Side-chain requirements of a minibinder against a DUF503 domain-containing protein

The target, taken from a DUF503 domain-containing protein of the FCB group, has the sequence: MVVLVGEIQLHLPESSSLKDKRQVIKSLKERIGSRFNVSVAEVDFNELWQRSTVGIAVVSSAMDHAEEVMSKVVDFVERDGRAQVLDVIVEDR

The starting minibinder, 89 residues long, has the sequence: SPDDRYGSPLRQNKRKLNGMLYNLSQDPNMGDAAKALHEMLKIAEKAETPAERAEVRREAEKLIAEFQGDPDLAKVVAELREFARLLAQ

Folding the sequences together gives this model.
Amino acid sequence: MVVLVGEIQLHLPESSSLKDKRQVIKSLKERIGSRFNVSVAEVDFNELWQRSTVGIAVVSSAMDHAEEVMSKVVDFVERDGRAQVLDVIVEDR
Amino acid sequence: SPDDRYGSPLRQNKRKLNGMLYNLSQDPNMGDAAKALHEMLKIAEKAETPAERAEVRREAEKLIAEFQGDPDLAKVVAELREFARLLAQ
Repeated sequence: MVVLVGEIQLHLPESSSLKDKRQVIKSLKERIGSRFNVSVAEVDFNELWQRSTVGIAVVSSAMDHAEEVMSKVVDFVERDGRAQVLDVIVEDR
Repeated sequence: SPDDRYGSPLRQNKRKLNGMLYNLSQDPNMGDAAKALHEMLKIAEKAETPAERAEVRREAEKLIAEFQGDPDLAKVVAELREFARLLAQ
């Protein structure tokens, strides 16, 4: 059993309120959860209206599969385009 | 992360530019520079065709010319030059 964790650090330069940010982040979390077999949560900057860190956890029997899933999640977030990815930090657990 | 391995070299370089945009947006003296960089990155986000990438490259070259005389933007200029190089591939 392998567990891969990722932190996707985001900036929302067009967000003008905490409500604006939370609407985007809620939408991203819901779409990630519906498309990928992962756990997803906002794990940092919850109170900032232009920043967020989204945490992803992938459980798999194989590291190659977990990394493929994580890669697809990151690509999905970038293609969505409402939030700019600043950095992606990935660790196995 | 010192080694961002997720995505193409072009996407990885764009994430660095996104970080620079965030830092510029925190500086009240850099508002015009931040706005100009933000507009280029919005075009870059949606570019999929060779013609769209050529437009992004032209916008990046405009920013390089605008910013290269300001020593406070030297790191931004360096990353914009790399971005333009990657777009030309």

The site comprises a target helix bearing Glu67, Asp75 and Glu78, a largely hydrophobic strand from Gln84 to Val90, and neighbouring residues including Pro13, Glu14 and Gly81. The binder meets it with its N-terminal loop and first two helices. All structures and binding outcomes here are computed rather than measured. Each design makes one substitution in the incumbent, the best binder so far.

Relative to the starting incumbent, arginine 15 to methionine gives a far poorer predicted binder. This first-helix arginine forms a salt bridge with target Glu78 and lies against target Val85, whereas the variant cannot be placed reliably. Methionine is long but uncharged, which suggests that the charge matters.

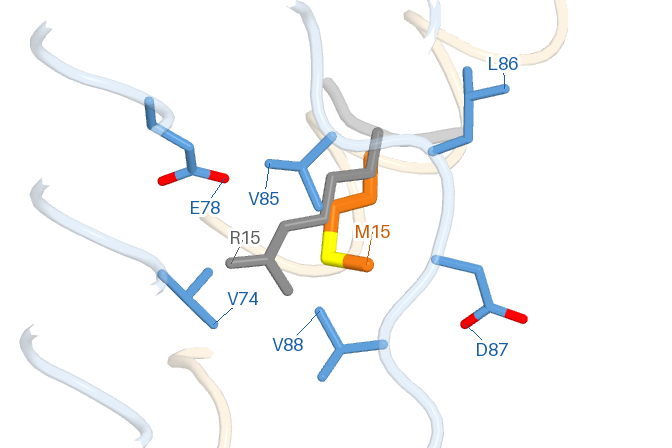
Arginine 15 to methionine near target Glu78 and Val85, with the old side chain gray, the new one orange and target residues blue. The close-ups each come from a single predicted structure, whose polar contacts are dashed; the text follows the consensus of the predictions, so the two can differ.

The next design changes asparagine 13 to serine. The predicted outcome is an improvement, and the serine is carried forward. Neither residue maintains contact with the target from this first-helix position, so the contacts do not explain the gain.

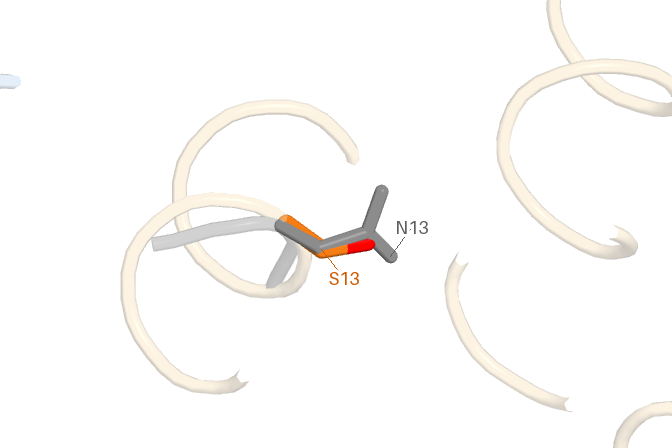
Asparagine 13 to serine, with no target residue near enough to draw.

Under glycine 19 to valine, predicted affinity rises, and this design becomes the incumbent. Glycine only grazes target Leu86, while valine rests against it. The gain plausibly comes from burying hydrophobic surface, and replacing a flexible glycine may also steady the first helix.

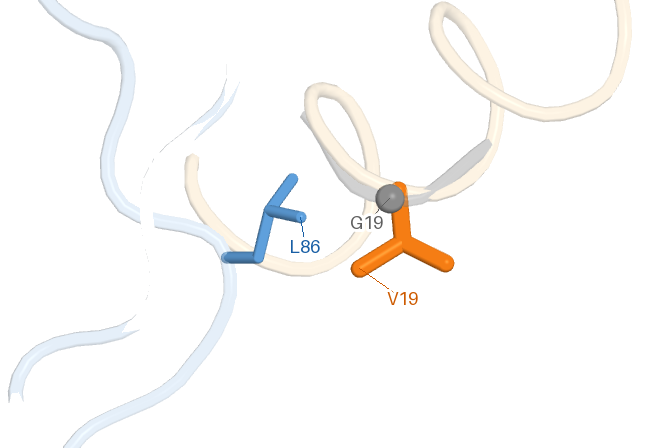
Glycine 19 to valine beside target Leu86.

Modelled binding after arginine 5 to lysine is about the same, and arginine stays. Either loop residue lies against target Glu67, forms a salt bridge with it and makes a backbone hydrogen bond to target Ser71. The two positive side chains appear interchangeable here.

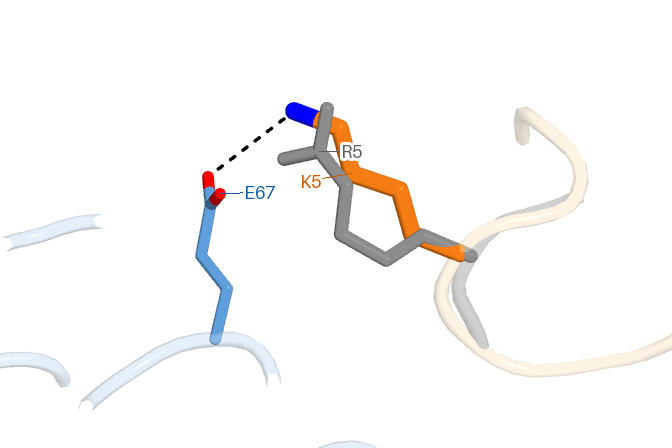
Arginine 5 to lysine beside target Glu67.

Compared with the incumbent, arginine 11 to phenylalanine is predicted to make a much poorer binder. From the first helix, arginine contacts target Asp75 and Glu78 and pairs its charge with Asp75. The variant has no dependable binding arrangement, probably because a bulky, uncharged ring suits this acidic patch badly.

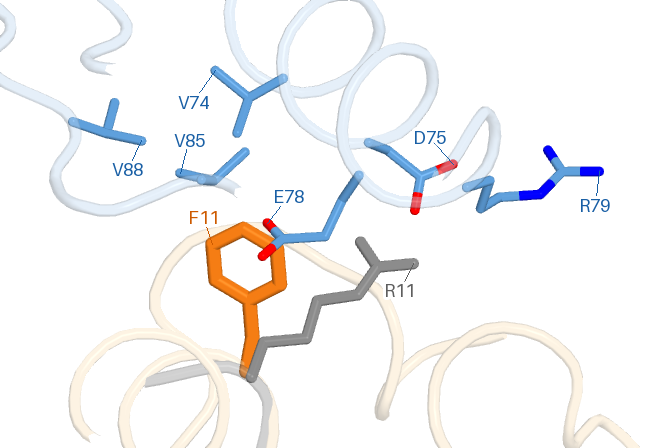
Arginine 11 to phenylalanine, overlaid on the earlier design's pose, near target Asp75 and Glu78.

Another design changes arginine 11 to lysine. The predicted result is a decline, so arginine remains. Lysine preserves the salt bridge to target Asp75 and the contact with target Glu78, but no longer fits closely against Asp75. Charge seems to supply only part of what arginine's broad guanidinium group offers.

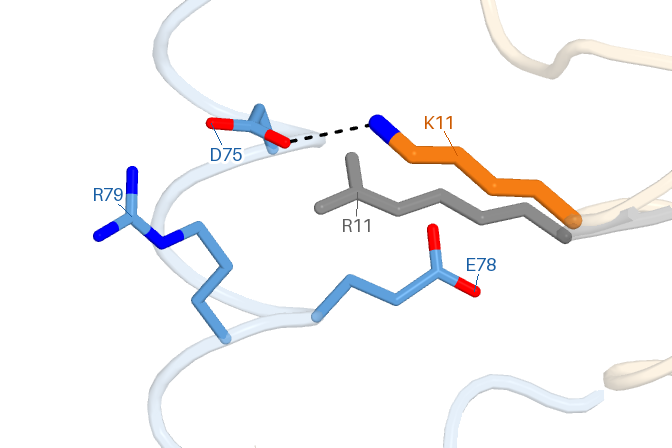
Arginine 11 to lysine near target Asp75, Glu78 and Arg79.

With tyrosine 6 to leucine, computed affinity falls sharply. This loop tyrosine lies across target Met70, Ser71 and Val90, whereas leucine merely brushes target Val88. Binder Arg5 also loses its backbone hydrogen bond to target Ser71, and binder Arg11 its contact with target Glu78. The ring may therefore help position its neighbours.

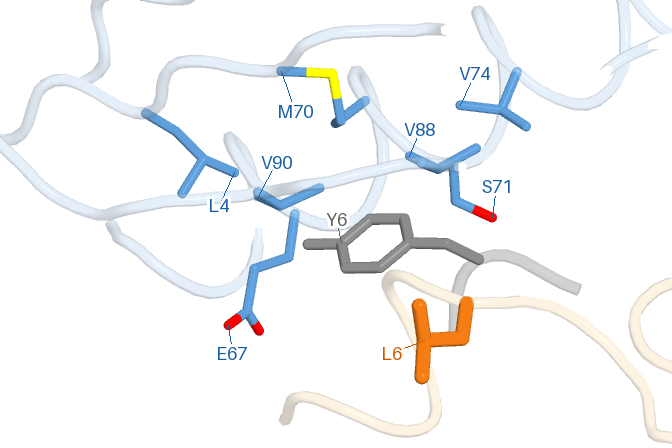
Tyrosine 6 to leucine among target Met70, Ser71, Val88 and Val90.

Binding after tyrosine 6 to arginine is predicted to be far weaker. Arginine finds no lasting partner, and binder Arg5 gives up its packing with target Glu67 and its bond to Ser71, meeting target Val90 instead. Binder Asp4 approaches the like-charged target Glu67, and binder Glu45 loses its packing with target Gly81. Like leucine, arginine apparently cannot seat the loop as tyrosine does.

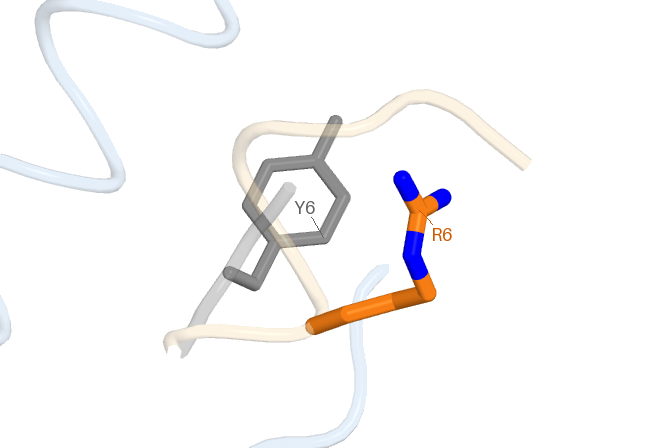
Tyrosine 6 to arginine, with the old binder overlaid on the new pose and no target residue near enough to draw.

Relative to the incumbent, glutamate 45 to phenylalanine gives a roughly equivalent predicted binder and is not retained. This second-helix glutamate touches target Gly81 and hydrogen-bonds to its backbone. Phenylalanine forfeits the bond but covers target Asp80 as well as Gly81, so loss and gain may cancel.

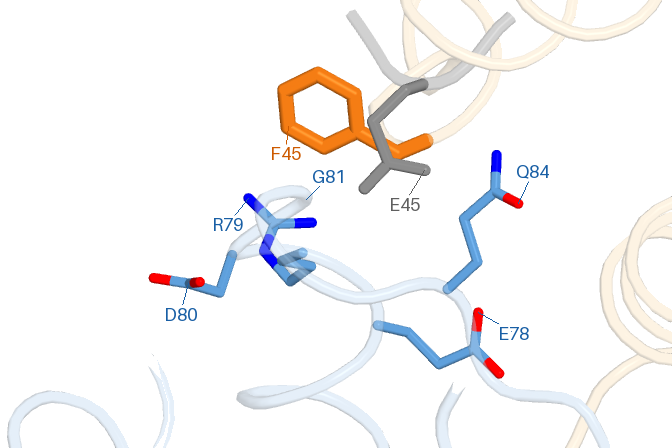
Glutamate 45 to phenylalanine near target Asp80 and Gly81.

In the first helix, asparagine 18 is changed to valine. The outcome is a steep decline in predicted binding. Asparagine sits against target Gln84 and hydrogen-bonds to the backbone of target Val85, while the variant yields no convincing complex. Valine's side chain cannot make that bond, which may be what aligns the helix with the target strand.

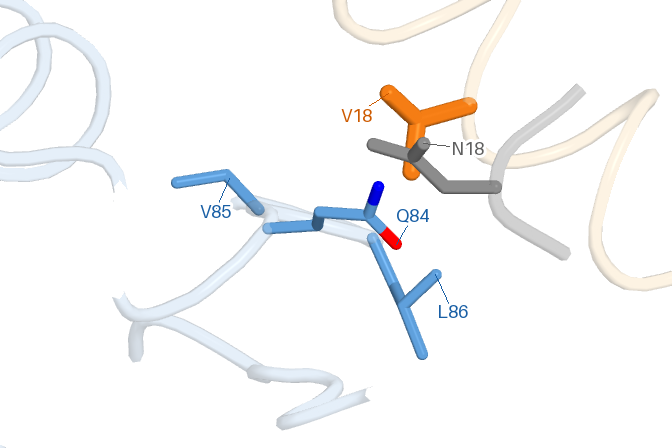
Asparagine 18 to valine beside target Gln84, Val85 and Leu86.

Under glutamate 45 to glutamine, expected affinity moves upward, and glutamine joins the incumbent. Contact with target Gly81 persists, but the hydrogen bond moves to the backbone of target Glu78. An amide can donate to a backbone carbonyl, as a charged carboxylate cannot, and shedding negative charge near an acidic surface may also help.

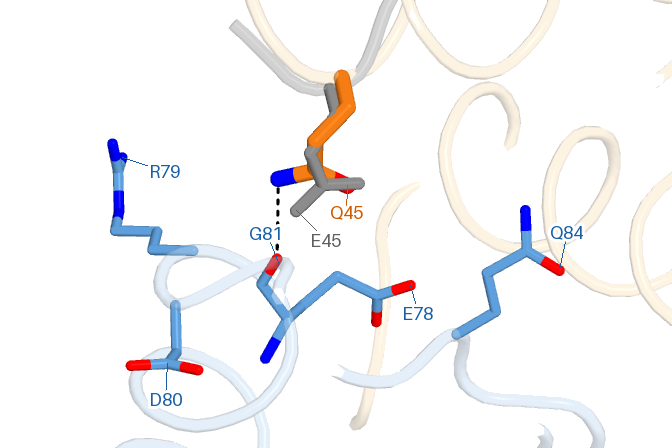
Glutamate 45 to glutamine near target Glu78 and Gly81.

Against this incumbent, arginine 11 to proline makes a far poorer binder in the prediction. Proline loses the salt bridge with target Asp75 and scarcely reaches target Glu78, and the bond between binder Arg5 and target Ser71 disappears. Besides removing charge and reach, proline may distort the helix.

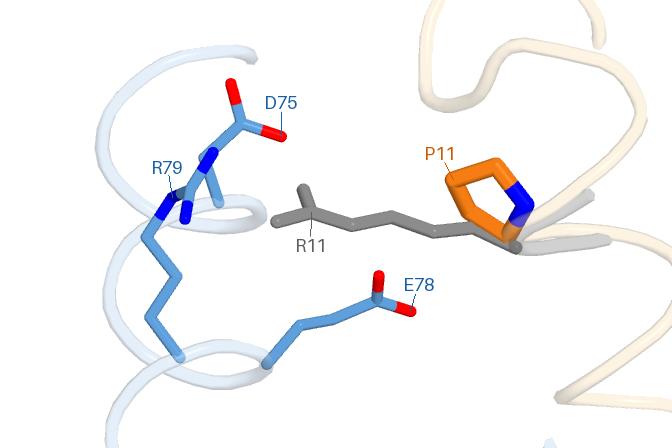
Arginine 11 to proline near target Asp75, Glu78 and Arg79.

Tyrosine 6 is again changed to leucine, now alongside binder Gln45. The computed outcome is a large decline. Leucine holds none of tyrosine's contacts, binder Arg5 loses its bond to target Ser71, and binder Arg11 its close fit against target Asp75 and Glu78. Salt bridges appear from binder Arg11 and Glu48 to target Glu78 and Arg79, respectively, and Gln45 bonds to the Arg79 backbone, but these apparently cannot compensate for the ring.

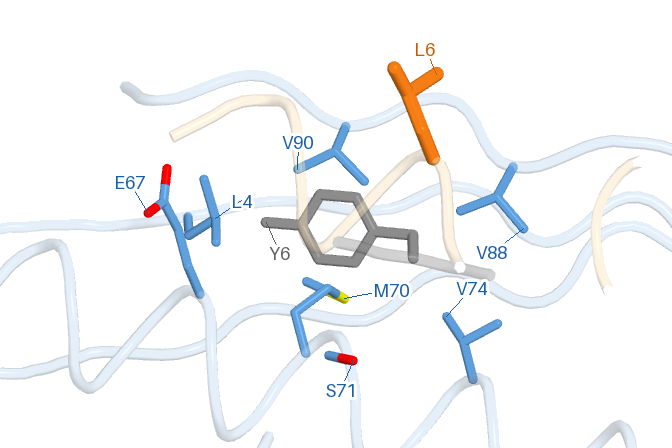
Tyrosine 6 to leucine near target Met70, Ser71 and Val90.

Predicted binding after leucine 21 to alanine is much weaker. This first-helix leucine only skims target Gln84, and alanine makes no persistent contact. Binder His38 loses contact with target Glu14, while new hydrogen bonds join binder Lys14 and Gln45 to target Gln84, and Gln45 to the backbone of target Ala83. So slight a direct contact hardly explains the decline; leucine may instead support the arrangement of the binder's helices.

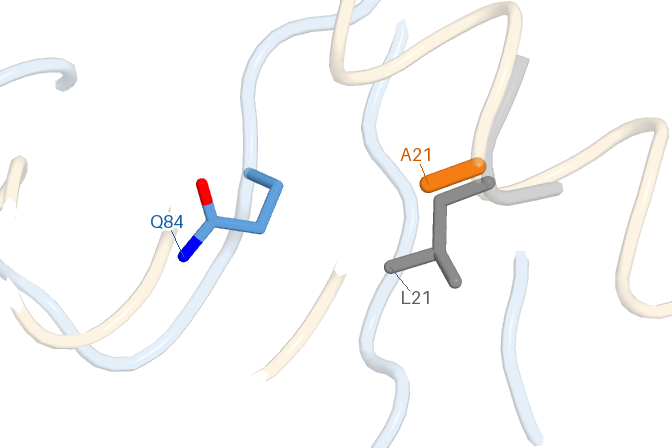
Leucine 21 to alanine beside target Gln84.

Compared with the incumbent, histidine 38 to asparagine gives a similar predicted binder, and histidine is kept. From the second helix, histidine leans against target Pro13 and Glu14, whereas asparagine hydrogen-bonds to Glu14. Binder Lys14 gains a bond to target Gln84, and binder Leu21 meets target Pro13. The exchange appears roughly even.

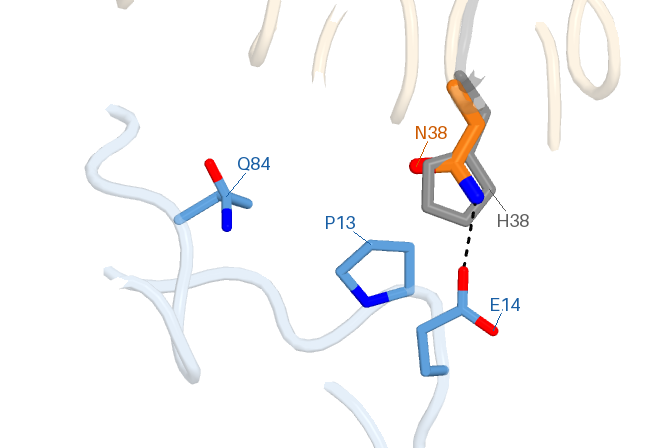
Histidine 38 to asparagine near target Pro13, Glu14 and Gln84.

Another design changes arginine 15 to phenylalanine. The result is a large drop in modelled binding. The ring lies along the target strand from Val85 to Val88, but the salt bridge to target Glu78 is gone, the binder shifts, and its Arg5 loses hold of target Glu67 and Ser71. As with methionine, hydrophobicity seems unable to replace the charge pair.

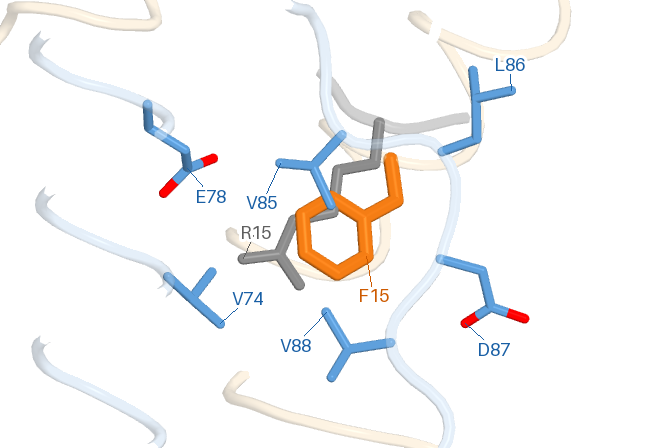
Arginine 15 to phenylalanine near target Glu78 and Val85 to Val88.

Under glutamine 45 to aspartate, predicted affinity falls steeply. Aspartate still touches target Gly81 but bonds to target Gln84 instead of the Glu78 backbone. Binder Arg11 trades packing with target Asp75 for a salt bridge to Glu78, and binder Lys14 and Leu21 gain contacts with target Gln84 and Pro13, respectively. Aspartate probably suffers from being shorter, negatively charged and unable to donate glutamine's hydrogen bond.

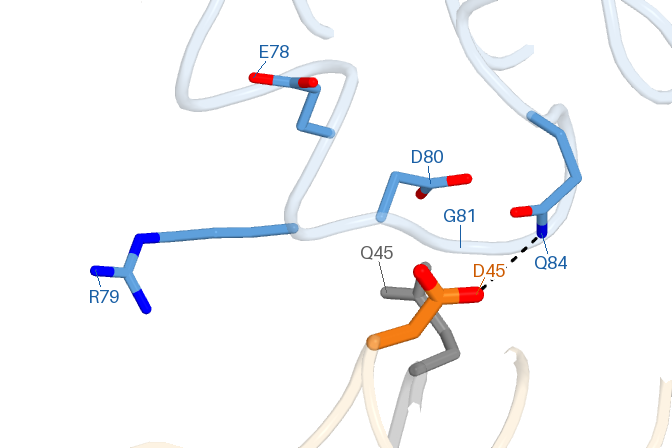
Glutamine 45 to aspartate near target Glu78, Gly81 and Gln84.

The best design of the series combines asparagine 13 to serine, glycine 19 to valine and glutamate 45 to glutamine. It is predicted to bind far better than the start, with a confidently modelled interface, and has the sequence: SPDDRYGSPLRQSKRKLNVMLYNLSQDPNMGDAAKALHEMLKIAQKAETPAERAEVRREAEKLIAEFQGDPDLAKVVAELREFARLLAQ

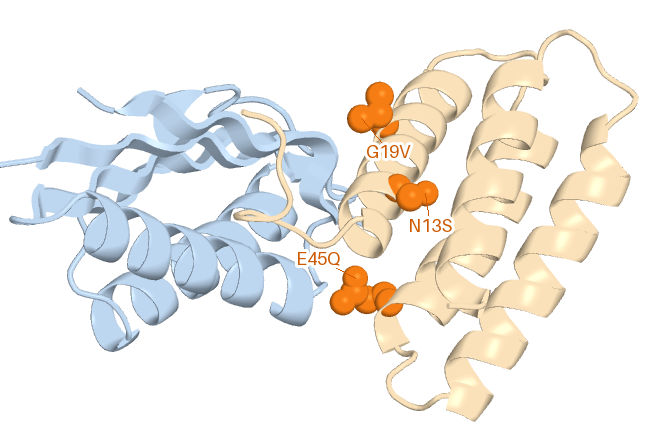
The final complex, with the target pale blue, the binder pale orange and the side chains that differ from the start as orange spheres.

Against this target, the predictions favor positive side chains facing the acidic helix: arginine at binder positions 11 and 15 for target Asp75 and Glu78, and arginine or lysine at 5 for target Glu67. They also favor tyrosine at 6 across target Met70, Ser71 and Val90, valine at 19 against target Leu86, and amides that bond to the target backbone, asparagine at 18 and glutamine at 45. Binder Ser13 and Leu21 are preferred for reasons the contacts leave unclear, and position 38 accepts histidine or asparagine. Binder Tyr22, against target His11 and Arg51, and binder Lys42, paired with target Glu14, complete the interface but are untested. The predictions disfavor uncharged replacements at 11 or 15, leucine or arginine at 6, valine at 18, alanine at 21 and aspartate at 45, even where new contacts appear elsewhere.